# Exploring a minibinder for a fruit fly protein

Our target was nuclear receptor 2C2-associated protein isoform X3 from Tephritidae, or possibly one domain of it. The site consisted of strands rich in hydrophobic residues, together with their neighbouring loops.

Target sequence: MKFIVVASESPYTESLKLITQKNILGTPQWIIIRFEEPQAVSKFSFQFQGGFVAKTLLIHVETEDGKQILEEAFYPEDINSIQTFILNRPIKNKEAAKIKFLFPSSTDFFGRIILYELEIFE

Our starting 64-residue minibinder: RVEVELDRAQFYNMLLPAFLRQGKDPTKEEYIRYFRENYGEELEVRRDEDGNIYFVIYQEIRRQ

A model of the two together, with the target as the first chain:
């Protein structure tokens, strides 16, 4: 199973004044995936823009009834290429209903995280 | 299908370069219109229990 969260084609070429300064003081960034039907999950991949990479990537998985069944941490490299992360405790049964990706910090001085692709694998 | 929920920062970072080219601070409605026109997907705006906005898009599951 695969889906893509698409960022822009290129990094910005303009002043940083616009959106980032209004913003995002001390709040972790996140993405939540909710499956219509529960899934098995063994690994996932991210493609970041180098320089705007999550220093820490936390993953929390819940069942349909809200039971937390997984909590793992990963530490992406600061590179542009696709990176694959294999779960230490793969979810082999179709129990994963909600996956939360939490990004508490970034390699970017202003805290930005730019994500071109996200894929989740059975 | 899957529901993808994005915090405000992730949503803005996704679209930021397009609006920086225009040299202005876009409204929420301008972000929603731009997303629909350029990504061809439904966009939904929700509030959490604390009143913070977040954004929701829907994607299809692709199986091997």

Every structure and outcome here reflected a computed view of the interface, with nothing measured in a lab. Each candidate made two swaps in the reference, meaning the best binder so far. Residues belong to the binder unless labelled as the target's.

## 1. Arg1 and Asp25

We began with Arg1 to Glu and Asp25 to Glu. Arg1's backbone had hydrogen-bonded to target Glu36, while Asp25 grazed target Leu18. The short version: likely worse binding. No reliable pose emerged, so we dropped both swaps. Perhaps Glu1 repelled the acidic target Glu36.

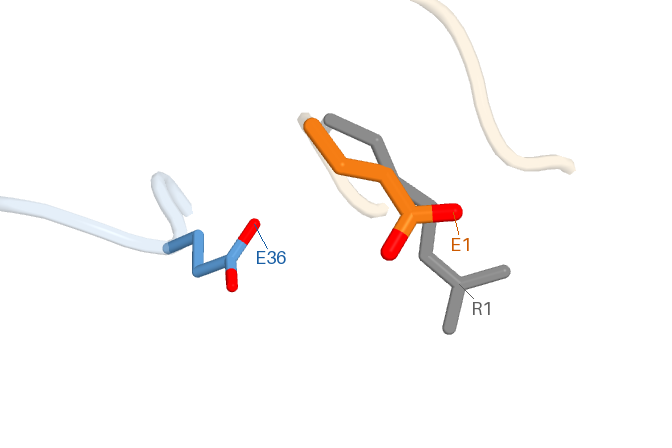
Arg1 to Glu beside target Glu36, with the old side chain gray, the new one orange and the target blue. Throughout, dashed lines are the polar contacts of just the one model drawn; the text goes by what most predictions agree on, which may be fewer bonds.

## 2. Glu5 and Pro17

Next came Glu5 to Leu and Pro17 to Leu. Glu5 had contacted target Trp30 and Ile32 and formed a salt bridge with target Arg34; Pro17 touched target Ser8. Here's what the pair did: it left predicted affinity about unchanged. The salt bridge vanished, but in a shifted pose Leu17 reached target Ile114 and Tyr116, possibly compensating. As with any tie, the reference stayed.

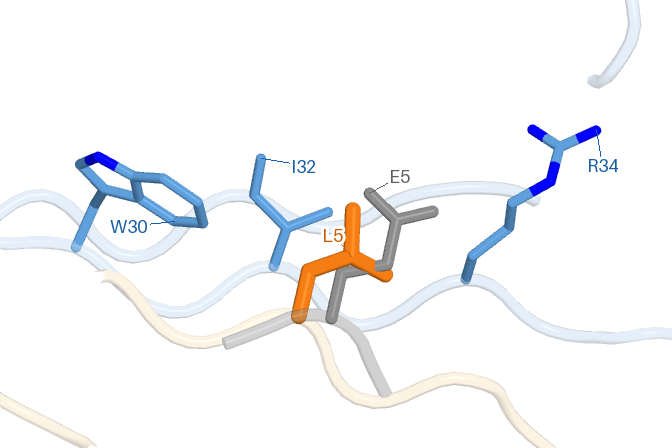
Glu5 to Leu with target Trp30, Ile32 and Arg34.

## 3. Leu20 and Tyr31

Leu20 to Tyr and Tyr31 to Trp enlarged helical residues resting on target Tyr12 and Ile19, respectively. Afterwards, the modelled binder held on about as tightly as the reference. The pose moved and neither new ring found a lasting partner, suggesting that the old contacts were dispensable.

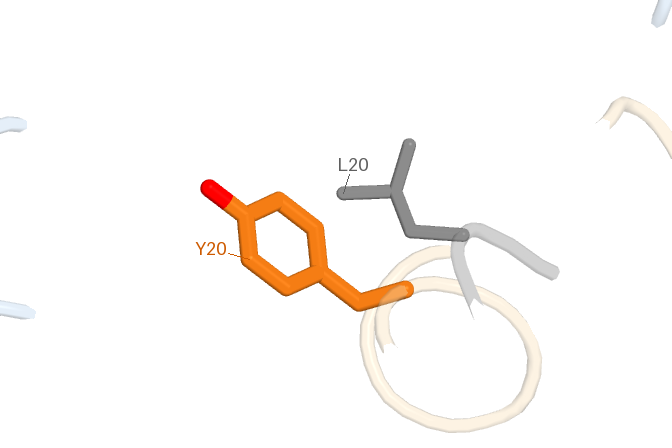
Leu20 to Tyr, with the old binder laid onto the new pose and no target residue close enough to draw.

## 4. Leu20 and Arg63

Leu20 to Met came with Arg63 to His. Leu20 had touched target Tyr12, while Arg63 bonded to target Gln39 and Glu122. The prediction: essentially no change in binding. Met20 kept its partner in a shifted pose, and His63 only brushed target Glu122, so that salt bridge probably mattered little.

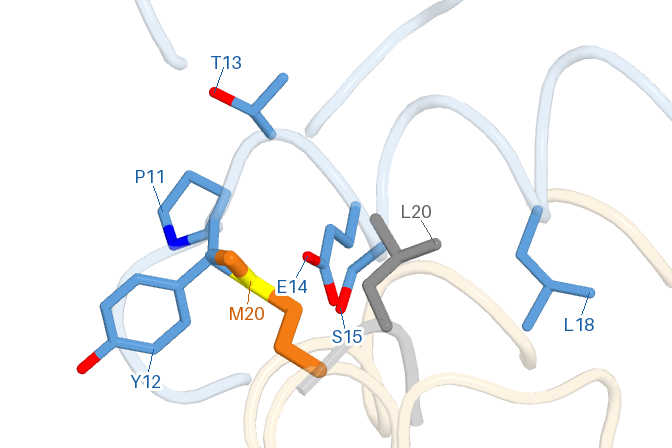
Leu20 to Met near target Pro11, Tyr12 and Leu18.

## 5. Leu6 and Ile61

Leu6 to Met and Ile61 to Leu altered residues lying against target Ile31 and Met1, respectively. With these swaps, the complex was expected to form about as readily. Met6 retained target Ile31 and Leu61 moved to target Phe35, apparently an even hydrophobic trade.

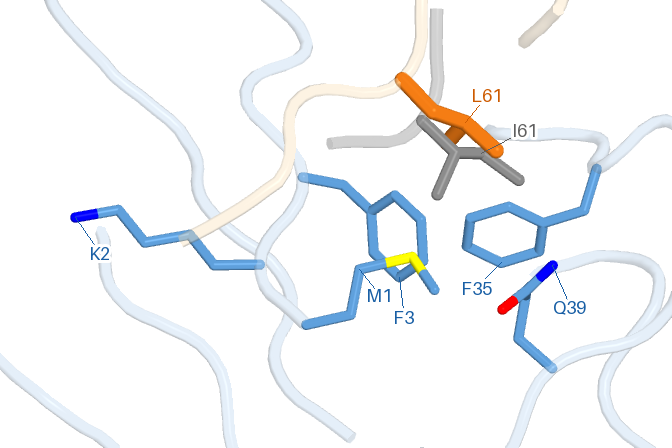
Ile61 to Leu near target Met1, Phe3 and Phe35.

## 6. Asp7 and Phe19

This candidate combined Asp7 to Met with Phe19 to Ile. Asp7 had touched target Gln29 and hydrogen-bonded to target Trp30 through both backbone and side chain; Phe19 had no regular partner. The pair appeared to render the binder less potent in the prediction, with no dependable pose, and we discarded it. Methionine could not supply aspartate's side-chain bond, though Ile19 might also have disturbed the fold.

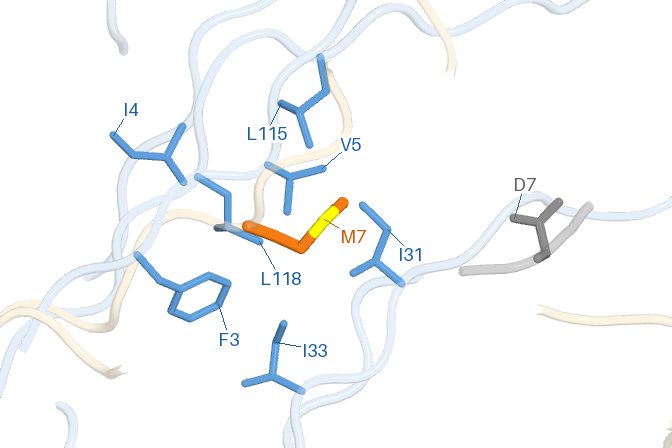
Asp7 to Met, laid onto the earlier pose, near target Phe3, Ile31 and Ile33.

## 7. Arg8 and Ile61

Then came Arg8 to Glu and Ile61 to Pro. Arg8 had skimmed target Asn23, and Ile61 rested on target Met1. The short version: likely far better binding. This became the reference.

Glu8 had no steady partner and Pro61 kept target Met1. Elsewhere, Gln10 gained target Ile31 and Tyr12 gained target Ile24, while some other contacts disappeared. These changes hardly explained so large a gain. Proline may have stiffened its loop, or the charge reversal may have helped.

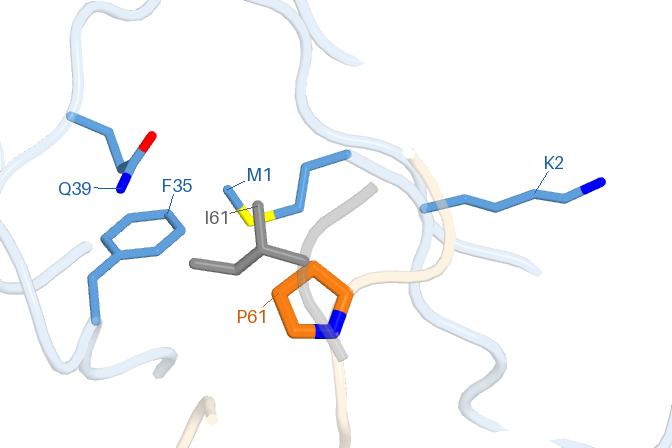
Ile61 to Pro near target Met1, Lys2 and Phe35.

## 8. Tyr12 and Asp25

Tyr12 to Phe and Asp25 to Ser changed residues touching target Ile24 and Gln21, respectively. Here's what they did: they sharply lowered predicted affinity, and we kept neither. Ser25 hydrogen-bonded to target Gln21, but the pose shifted, Phe12 disengaged, and Asn13 and Pro17 lost target Arg112 and Ile114. Either swap might have unseated the first helix.

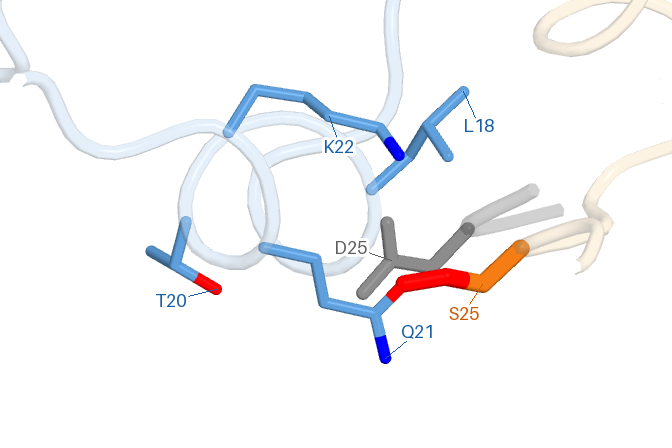
Asp25 to Ser near target Gln21 and Lys22.

## 9. Glu3 and Ala9

Glu3 to Gln accompanied Ala9 to Gly. Glu3 had lain against target Arg34, their backbones hydrogen-bonded, and Ala9 touched target Gln29. Afterwards, the modelled binder held on more tightly, and it became the reference.

Gln3 preserved both interactions, while Gly9 scarcely reached the target. Glu8 and Tyr12 now met target Leu25, and Pro61 met target Phe3. Removing a methyl group may have let the helix settle, although neither swap was tested alone.

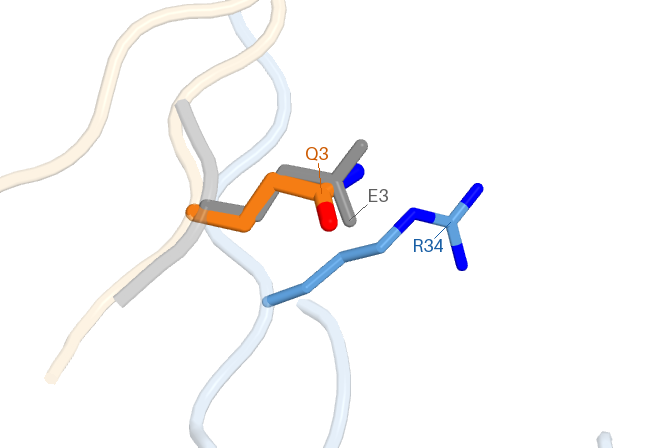
Glu3 to Gln beside target Arg34.

## 10. Glu8 and Leu16

Glu8 to Gly and Leu16 to Ala shortened residues contacting target Leu25 and Gln21, respectively. The prediction: a much worse binder, which we set aside. Both contacts vanished, the pose moved, and Pro17, Arg21 and Asp25 each lost a partner. Lost packing was one plausible cause; consecutive glycines loosening the helix were another.

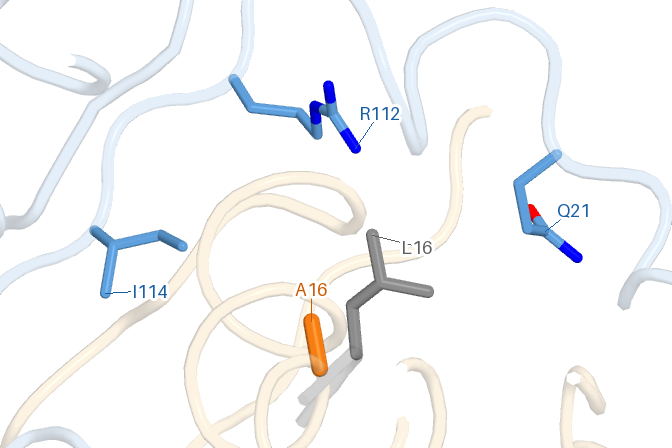
Leu16 to Ala with target Gln21, Arg112 and Ile114.

## 11. Leu16 and Phe35

Next were Leu16 to Met, at the contact with target Gln21, and Phe35 to Trp, at target Val6. With both, the complex was predicted to form about as readily, so the reference stood. Met16 added target Arg112 and Ile114 while Trp35 lost its hold, and the effects may have cancelled.

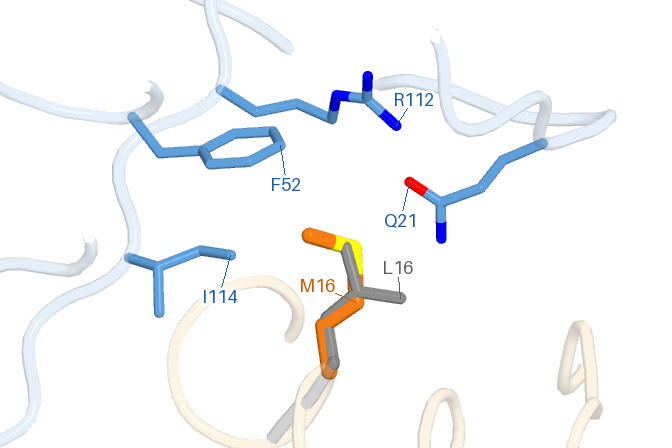
Leu16 to Met with target Gln21, Phe52, Arg112 and Ile114.

## 12. Arg1 and Val2

Arg1 to Lys came with Val2 to Met. Arg1's backbone had bonded to target Glu36, and Val2 leaned on target Phe3. The pair seemed to leave predicted binding potency level, and was not retained. Lys1 preserved the charge and the bond. Met2 added target Phe35, perhaps offsetting contacts lost by Val4 and Pro61.

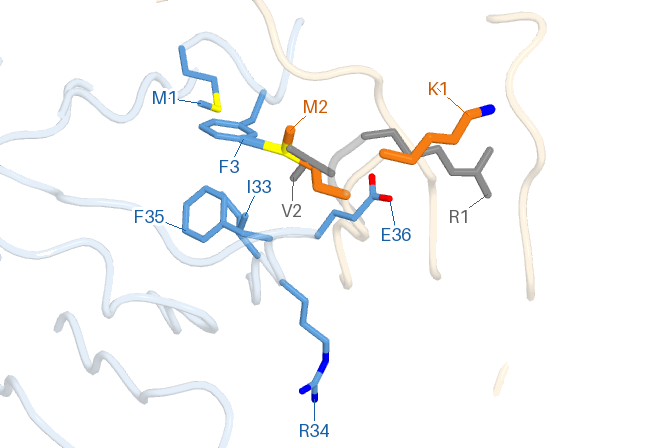
Val2 to Met and Arg1 to Lys near target Phe3, Phe35 and Glu36.

## 13. Leu6 and Tyr39

Here we had Leu6 to Asn and Tyr39 to Met. Leu6 had covered target Ile31; Tyr39 touched target Val6 and hydrogen-bonded to the backbone of target Ala7 and Ser8. The short version: likely far worse binding. No trustworthy pose remained, and we rejected the pair. Polar asparagine probably suited target Ile31 poorly, and methionine lacked tyrosine's hydroxyl.

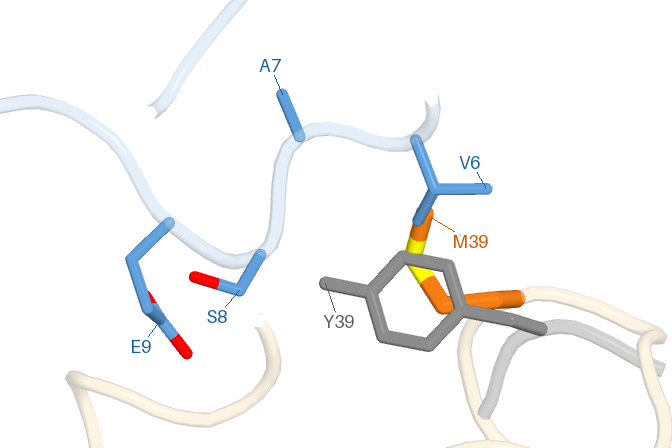
Tyr39 to Met, laid onto the earlier pose, with target Val6, Ala7, Ser8 and Glu9.

## 14. Gln10 and Arg62

Gln10 to Ser joined Arg62 to Val. Gln10 had contacted target Gln29 and Ile31; Arg62 touched target Ile4 and paired backbones with target Lys2. Here's what happened: computed affinity stayed about the same, and the reference remained. Ser10 hydrogen-bonded to target Gln29 and Trp30, perhaps replacing lost packing, while Val62 kept the backbone bond.

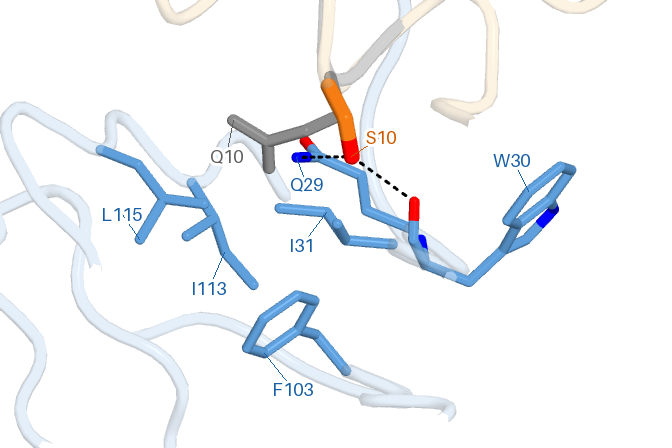
Gln10 to Ser near target Gln29, Trp30 and Ile31.

## 15. Leu20 and Tyr54

Leu20 to Ile came with Tyr54 to Ile. Leu20 had nestled against target Leu16 and Ile19, and Tyr54 against target Trp30. Afterwards, the modelled grip was about as tight, and we carried neither forward. Both isoleucines kept those partners, suggesting that hydrophobic bulk sufficed.

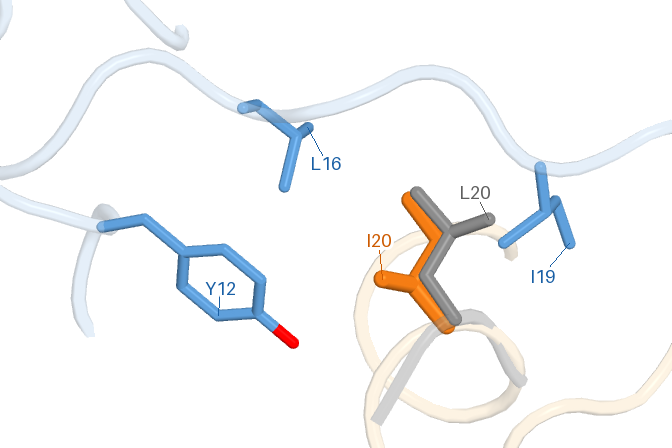
Leu20 to Ile with target Tyr12, Leu16 and Ile19.

## 16. Asp25 and Arg63

Asp25 to Glu accompanied Arg63 to Lys. Asp25 had touched target Gln21 and bonded to target Lys22's backbone; Arg63 had no stable partner. The prediction: no real change in binding, so the reference stood. Glu25 still met target Gln21 and Lys63 remained free, as might be expected of swaps preserving charge.

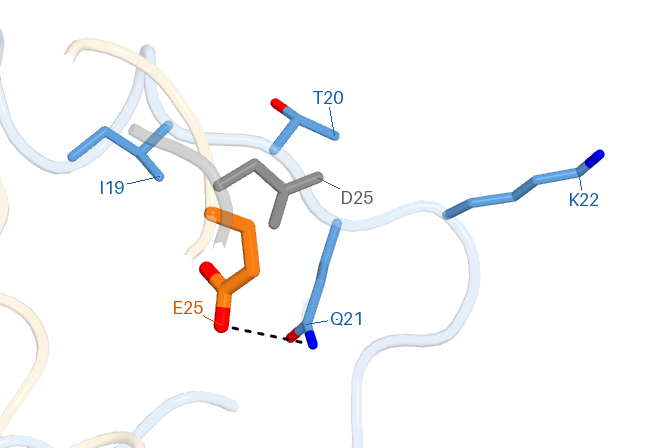
Asp25 to Glu near target Gln21 and Lys22.

## What the predictions favored

The best design was candidate 9, predicted to bind far better than the start. It carried Glu3 to Gln, Arg8 to Glu, Ala9 to Gly and Ile61 to Pro.

Final sequence: RVQVELDEGQFYNMLLPAFLRQGKDPTKEEYIRYFRENYGEELEVRRDEDGNIYFVIYQEPRRQ

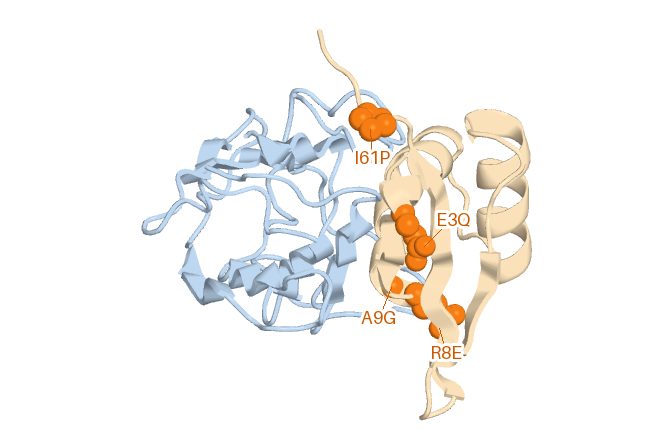
The final complex, with the target pale blue, the binder pale orange and side chains differing from the start as orange spheres.

The predictions favored a binder strand pairing its backbone, at positions 3, 5 and 7, with target Arg34, Ile32 and Trp30. Along it, they favored leucine or methionine at 6 and aspartate at 7, while salt bridges to target Arg34 looked optional.

Against the target's loops, the preferred design offered Glu8 and Tyr12 to target Leu25, a sizeable hydrophobic residue at 16, an acidic one at 25, and Tyr39 for packing and hydrogen bonds. Positions 20, 62 and 63 were forgiving.

Because swaps came in pairs, individual blame stayed uncertain. Still, the predictions argued against an acid at position 1, a polar residue at 6, a hydrophobic one at 7, trimming 8 and 16 together, or giving up the tyrosine hydroxyls at 12 and 39.